Researcher: The target is large ribosomal subunit protein bL21 from Verrucomicrobiae: MYAVVKTGGRQYKVTEGATIEVNRVRGDEGSSLTLDSVLMVNHDGSVKIGAPTLDGATVEAEVIRHTRGPKLVVWKMKRRKGYRNKNGHRQDLSVLKINKINV

The starting binder is a nanobody, numbered sequentially along its chain: QVQLQESGGGLVQAGGSLRLSCAASGNIFRIIYEGWYRQAPGKERELVAGILDGGEINYADSVKGRFTISRDNAKNTVYLQMNSLKPEDTAVYYCAVFAYESEYTNEVKTYWGQGTQVTVSS

Co-folded model of the target and the binder:
């Protein structure tokens, strides 16, 4: 069984017990949150799709930690002679443990 | 950027047939689910038919036995053959795709077409 959830303006495929990295969510490490924007659920081939979300469907998760993604290096910038500008952009992320998918 | 374009909609009498096409303008990375949805005026959008990444097909109960979904990988196109059409099938039909954003994340990208009108007269 899996679901597709929307959080932080992005969508993620999740399963119970999985750990995922998402855009930073609110809440302290160790806290719980409920993701209530569930776009689809696949329960062993039985698919439900929301319009755009499934009413009553939720995903319960735990914030494991907040972190930042790796620095991004744009390959085109390495072609310029005399210029090296590492993209200092790093995404603020949260690691979530998916505890339960409620349908 | 990948765009989905529906075609094949129109006006048809009850009992008639239409074939909808959904063409993608480019490659979509690792599809999770793709299919057809419809929305009648004043109603919520509903699933009509879809194909899972393993090839399993789902139909809404209201269209089972009348509609057939298929995919032509060479043309990067999903079809919906609609037979024995009823006035209740009147709606805007949308194609949609759920796919992975990249190999290294669970992030999903959703693609929606602009919709094509299907009108079934009595």
């Amino acid at each position: 069984m899996y679901a597709v959830v929307k959080t932080g303006g992005r969508q993620y495929k999740v399963t119970e017990g999985a750990t995922i990295e998402v855009n930073r969510v609110r809440g302290d490490e160790g806290s719980s949150l409920t993701l209530d924007s569930v776009l689809m659920v696949n329960h062993d081939g039985s698919v439900k799709i929301g319009a755009p979300t499934l009413d009553g469907a939720t995903v319960e998760a735990e914030v494991i930690r907040h972190t930042r993604g790796p620095k991004l290096v744009v390959w085109k910038m390495k072609r310029r002679k005399g210029y090296r500008n590492k993209n200092g952009h790093r995404q603020d992320l949260s690691v979530l443990k998916i505890n339960k998918i409620n349908v | 950027q990948v765009q989905l374009q529906e075609s094949g909609g129109g006006l048809v009498q009850a009992g008639g047939s239409l074939r909808l096409s959904c063409a993608a303008s480019g490659n979509i990375f690792r599809i999770i689910y793709e299919g057809w949805y419809r929305q009648a005026p004043g109603k919520e959008r509903e699933l009509v038919a879809g194909i899972l990444d393993g090839g399993e097909i789902n139909y809404a109960d209201s269209v089972k036995g009348r509609f057939t979904i298929s995919r032509d990988n060479a043309k990067n196109t999903v079809y919906l053959q609609m037979n024995s059409l009823k006035p209740e099938d009147t709606a805007v039909y949308y194609c949609a795709v759920f796919a992975y954003e990249s190999e290294y994340t669970n992030e999903v990208k959703t693609y929606w077409g602009q919709g094509t009108q299907v009108t079934v007269s009595s």

Where do they meet?

Modeller: Mostly on the target's strands. The binder's CDR3 makes backbone hydrogen bonds with target Q11 and K13, while CDR1, CDR2 and the framework cover a largely hydrophobic patch of target Y2, M40, V47 and I49. All structures and binding outcomes here are computer predictions, not measurements.

Researcher: Each step mutates the best binder so far, the reference. What does Y33P/L52M/E107M do?

Modeller: It is predicted to weaken binding. In CDR1, proline keeps target M40 but loses the tyrosine's reach to V47 and I49. Binder M52 still meets target V47. In CDR3, M107 lies against target R10 and Y12 but cannot form glutamate's salt bridge with R10. Either loss could matter.

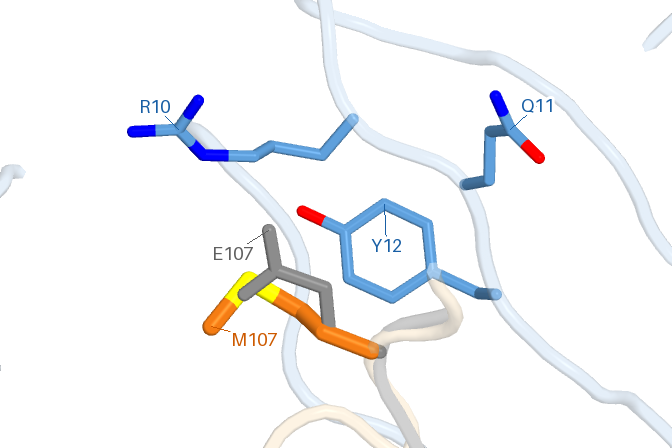
E107M beside target R10, Q11 and Y12, with the old side chain gray, the new one orange and target residues blue. These views use one predicted model apiece and draw its polar contacts as dashes; the description keeps to bonds found in a majority of the models.

Researcher: And I32S/Y100F?

Modeller: That ranks far worse, with no reliable bound structure. In the reference, I32 in CDR1 touches target Y2, and Y100 in CDR3 rests against target K13 and hydrogen-bonds to it. Serine gives up hydrophobic bulk and phenylalanine a hydroxyl, but this step cannot separate their effects.

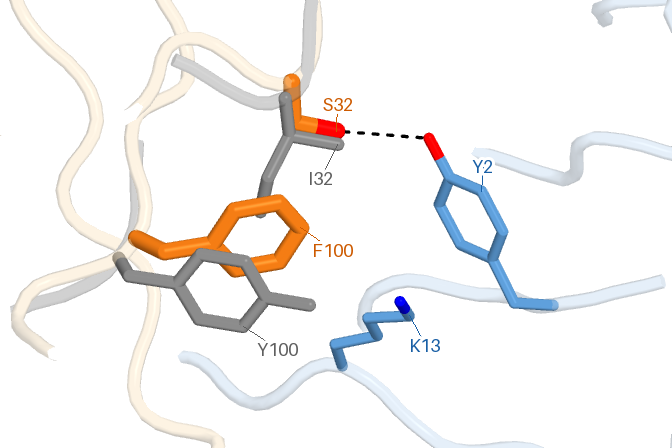
I32S and Y100F with target Y2 and K13.

Researcher: What about I32V/Y33F/V108A?

Modeller: The calculation strongly disfavors it and finds no convincing placement. All three side chains shrink. V108 in CDR3 normally nestles among target V4, Q11, Y12 and K13, which alanine would plausibly cover less well.

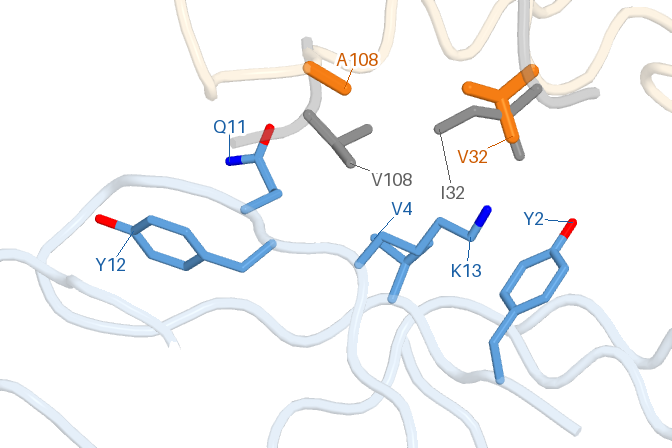
V108A and I32V laid onto the earlier pose, near target Y2, V4, Q11, Y12 and K13.

Researcher: How does L52Q/N106I compare?

Modeller: Predicted affinity is essentially unchanged, so the reference stays. Q52 in CDR2 keeps target V47 and adds a hydrogen bond to N42. I106 in CDR3 loses asparagine's side-chain bond to target K13, but retains the backbone pairing there and the contact with I20. That pairing needs no particular side-chain group, which may explain the tolerance.

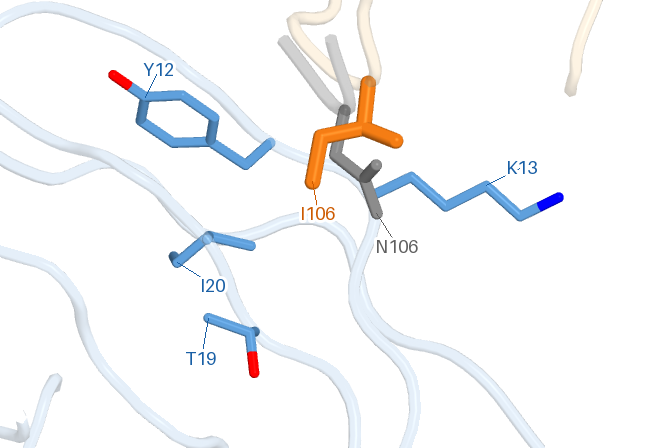
N106I with target Y12, K13, T19 and I20.

Researcher: Take N58K/T110R.

Modeller: The modelled interaction gets weaker. Both positions, in CDR2 and CDR3, originally just graze the target. R110 gains a hydrogen bond to the backbone of target P52, but binder Y33, F98 and V108 lose contact with target V47, M40 and Y12, respectively. The long, positive side chains may shift the fit.

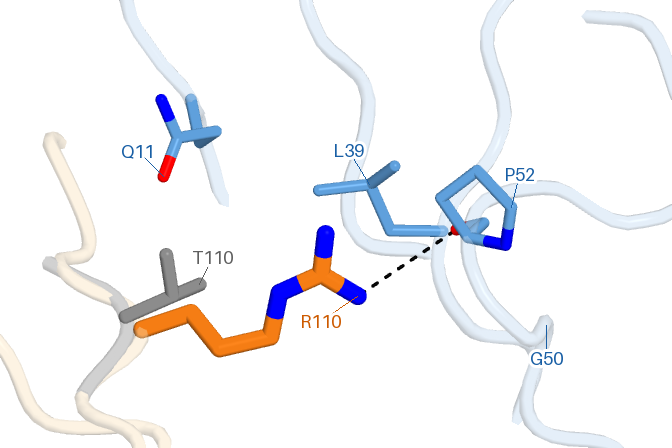
T110R with target Q11, L39, G50 and P52.

Researcher: What happens with I32L/E56N/N58V?

Modeller: Predicted affinity increases, and this becomes the reference. L32 touches target K13 as well as Y2, and V58 sets a nonpolar side chain against target V47, which asparagine only brushed. N56 loses glutamate's contact with target G45, and binder V108 loses target Y12. Better hydrophobic fit at 32 and 58 is a plausible reason.

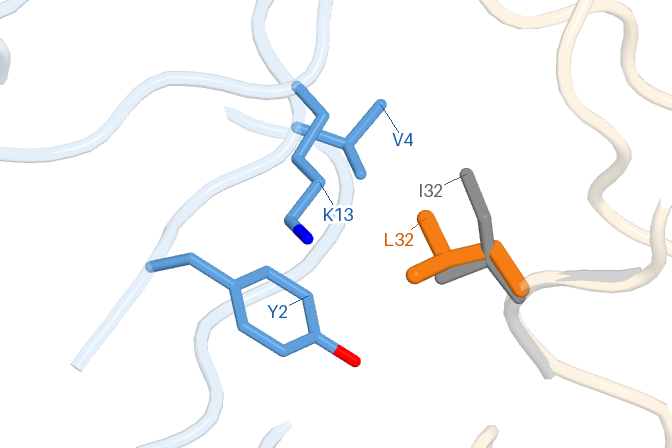
I32L with target Y2, V4 and K13.

Researcher: From there, Y100Q/V108S?

Modeller: It ranks much worse, and no dependable complex emerges. Binder Y100 and V108 both lie against target K13. Lysine has a long hydrocarbon stem, which these polar replacements probably suit less well.

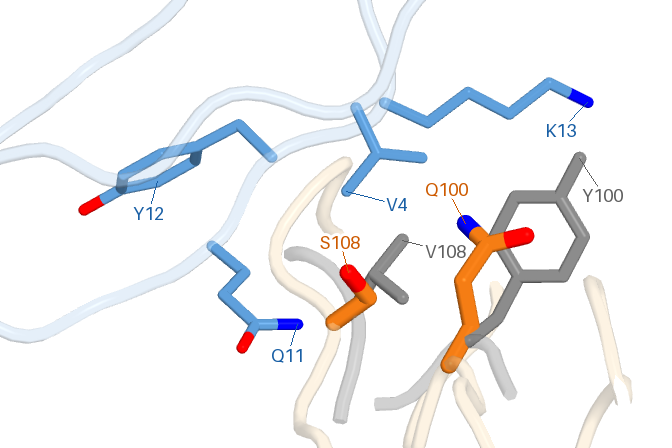
V108S and Y100Q with target V4, Q11, Y12 and K13.

Researcher: And L32V/E107M/T110D?

Modeller: That is predicted to weaken binding sharply. The shorter V32 hardly reaches target Y2 and K13, and M107 again forfeits the salt bridge to target R10. D110 hydrogen-bonds to target Q11 and binder D53 pairs with target K13, apparently without compensating.

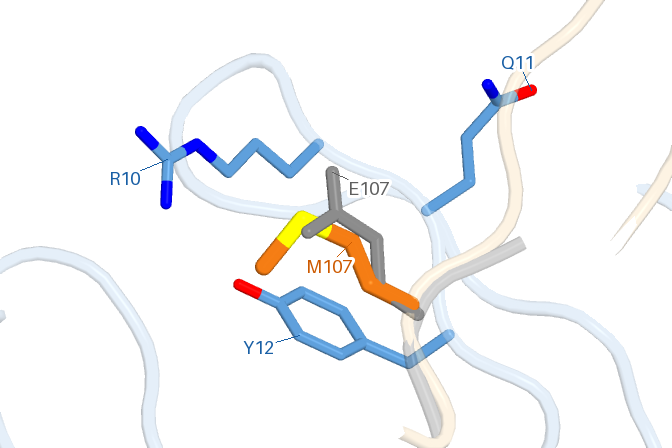
E107M with target R10, Q11 and Y12.

Researcher: What about the larger rings of Y100W/V108Y?

Modeller: They are heavily disfavored by the calculation, leaving no trustworthy binding geometry. Binder V108 sits close enough to pair its backbone with target Q11, so tyrosine may not fit. Tryptophan beside target K13 could also contribute.

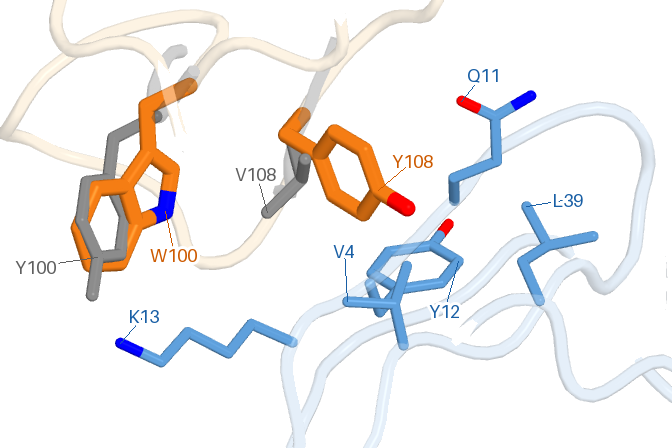
V108Y and Y100W with target V4, Q11, Y12, K13 and L39.

Researcher: How does L52A/F98I fare?

Modeller: The modelled interaction gets stronger, so both mutations are kept. A52 still touches target V47, while I98 in CDR3 loses phenylalanine's contact with target V4 and only skims M40. Binder D53 gains a hydrogen bond to target Y2, though binder N106 and V108 each lose a contact with target K13. The smaller side chains may let the loops resettle, but the contacts don't clearly explain the gain.

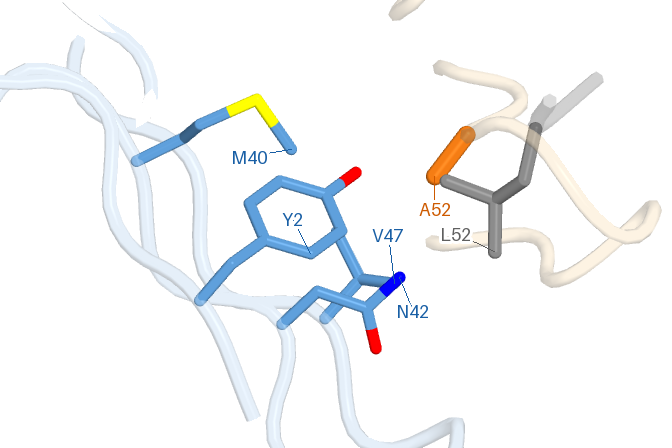
L52A with target Y2, M40, N42 and V47.

Researcher: Then G54N/Y100F?

Modeller: It is predicted to strengthen binding and becomes the reference. In CDR2, N54 hydrogen-bonds to target N42, where glycine made no lasting contact. Binder N56 now bonds to N42 too, and touches target S46. F100 stays against target K13 without the hydroxyl's bond, so that bond appears dispensable in this setting.

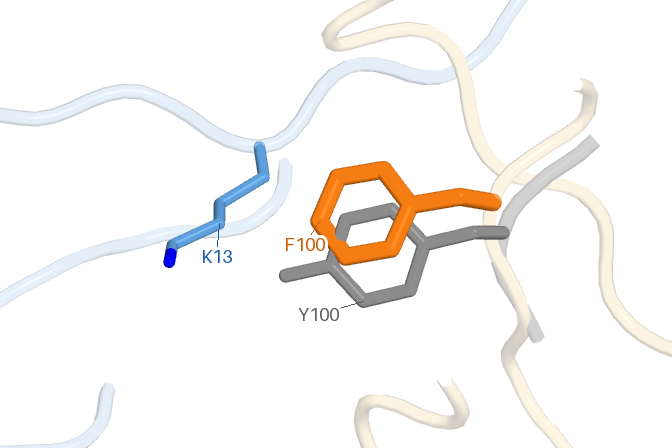
Y100F with target K13.

Researcher: What does N54T/V58W do?

Modeller: Predicted affinity decreases steeply. T54 still bonds to target N42, but W58 scarcely meets target V47. Binder N56 loses its bond to N42 and its packing with target S46, and binder D53 no longer packs against target Y2. The bulky tryptophan may displace CDR2, though threonine could share responsibility.

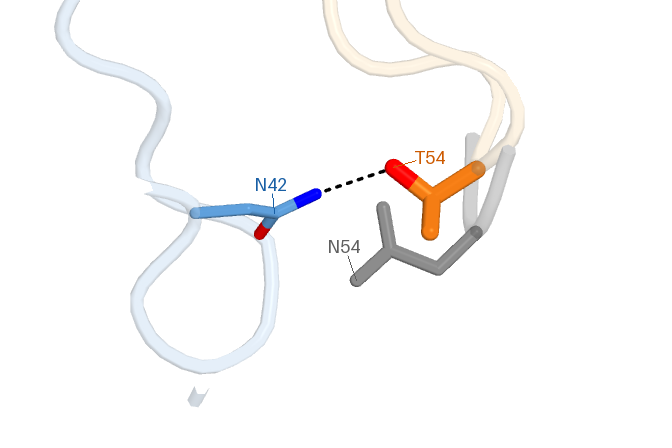
N54T with target N42.

Researcher: And E34M/I57T/K109E?

Modeller: It ranks about level, and the reference stays. Position 34 makes no stable contact before or after, 57 only brushes target V47, and 109 only brushes target Q11. Such peripheral placement probably explains why even a charge reversal is tolerated.

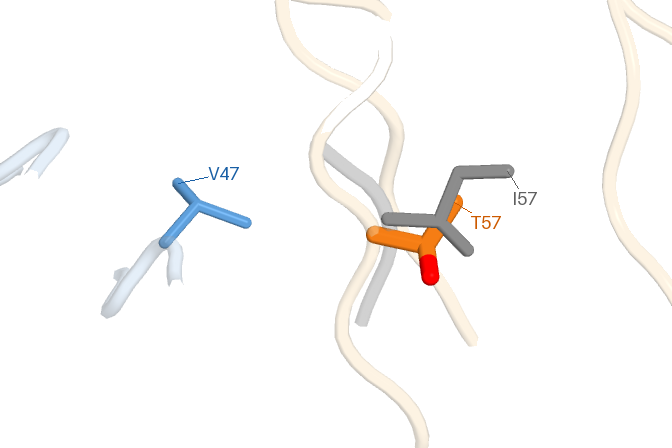
I57T with target V47.

Researcher: What about D53L/N56K in CDR2?

Modeller: The calculation disfavors it. Leucine loses aspartate's hydrogen bond and packing with target Y2. K56 still touches target G45 and V47, but loses asparagine's bonds to target N42 and the S46 backbone. Binder N54 also lets go of N42, suggesting that these short polar residues work together.

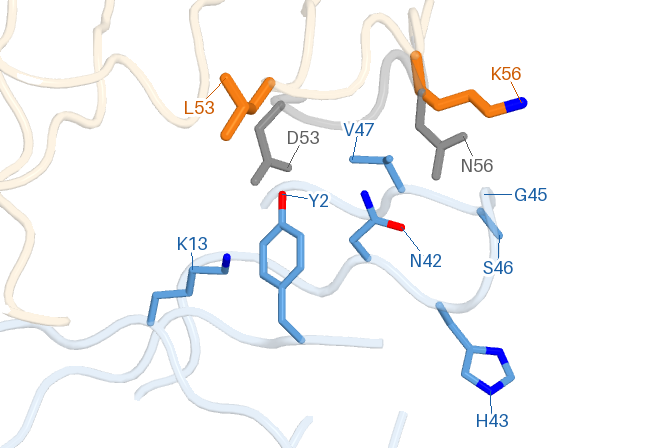
N56K and D53L with target Y2, K13, N42, H43, G45, S46 and V47.

Researcher: How about F100L/N106W/T110D in CDR3?

Modeller: The modelled interaction gets much weaker. L100 still contacts target K13, and W106 keeps its backbone pairing while reaching target I20. However, D110 loses threonine's hydrogen bond to target Q11, and binder V108 loses target Y12. These changes don't fully explain so large a drop.

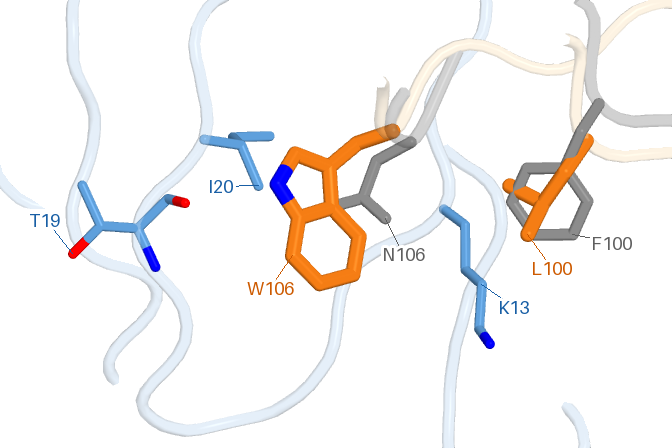
N106W and F100L with target K13, T19 and I20.

Researcher: And N54G/F100I?

Modeller: That ranks worse. Glycine removes the bond to target N42, binder N56 loses its own bond there, and V58 slips off target V47. I100 hardly touches target K13, perhaps because a branched side chain covers lysine less well than a flat ring.

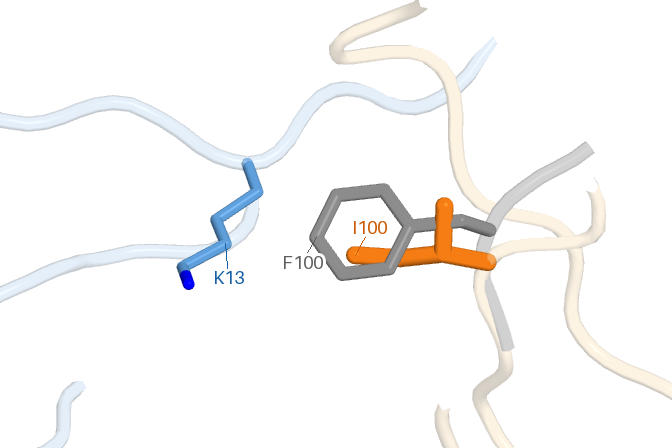
F100I with target K13.

Researcher: What happens with L32I/N56R?

Modeller: Predicted affinity decreases. I32 keeps target K13 but loses Y2. Like lysine before it, R56 touches target G45 and V47 without bonding to N42 or S46. Asparagine's short amide seems better matched to those partners.

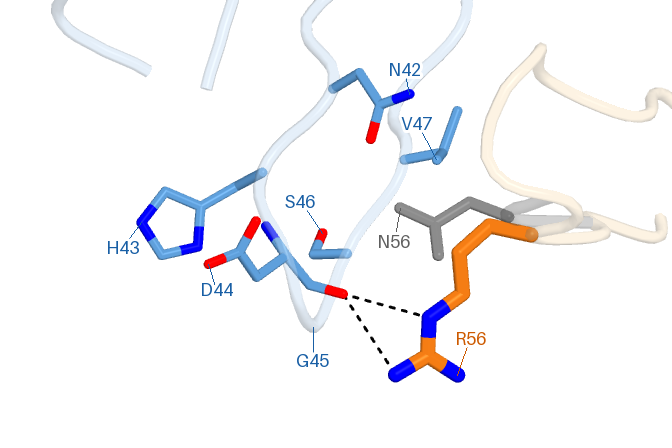
N56R with target N42, H43, D44, G45, S46 and V47.

Researcher: And L32G/Y33R/I57V?

Modeller: It is strongly disfavored by the calculation, with no credible bound arrangement. Glycine removes the side chain that spanned target Y2 and K13, and arginine puts a charge where tyrosine met hydrophobic target M40 and I49. These seem likelier causes than the peripheral I57V.

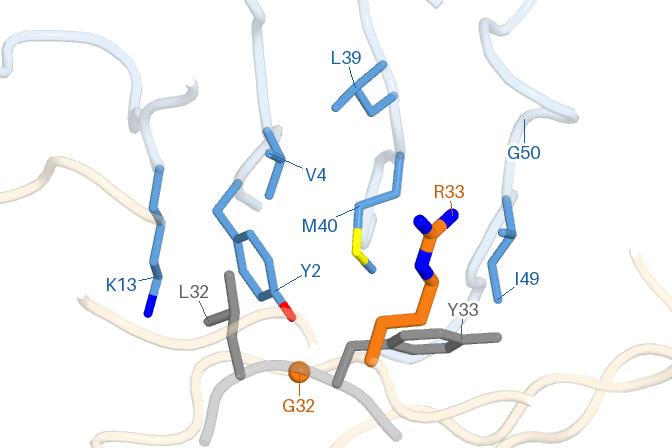
Y33R and L32G with target Y2, V4, K13, L39, M40, I49 and G50.

Researcher: Which design is best overall?

Modeller: The one carrying I32L/L52A/G54N/E56N/N58V/F98I/Y100F, which ranks far better than the start and has a confidently predicted interface: QVQLQESGGGLVQAGGSLRLSCAASGNIFRILYEGWYRQAPGKERELVAGIADNGNIVYADSVKGRFTISRDNAKNTVYLQMNSLKPEDTAVYYCAVIAFESEYTNEVKTYWGQGTQVTVSS

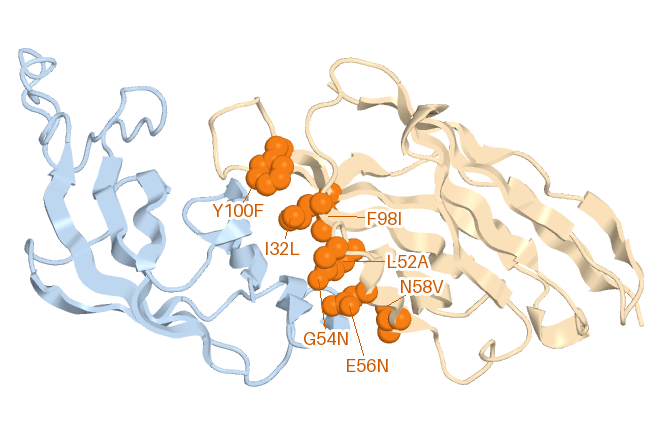
The final complex, with the target pale blue, the binder pale orange and side chains that differ from the start as orange spheres.

Researcher: So what does this target want from a binder?

Modeller: Mutations come in groups, so individual preferences are inferences. The predictions favor a CDR3 that pairs its backbone with target Q11 and K13 through binder 108 and 106. They favor a compact valine at 108, glutamate at 107 for target R10, threonine at 110 for Q11, and phenylalanine at 100 against K13.

In CDR1 they favor leucine at 32, spanning target Y2 and K13, and tyrosine at 33 over M40 and I49. In CDR2 they favor aspartate at 53 for target Y2, asparagines at 54 and 56 around N42, and valine at 58 against V47. Smaller residues at 52 and 98 are favored as a pair.

The calculations argue against shrinking 32, replacing Y33 or V108, losing the salt bridge at 107, placing long positive side chains at 56, or adding bulk at 58.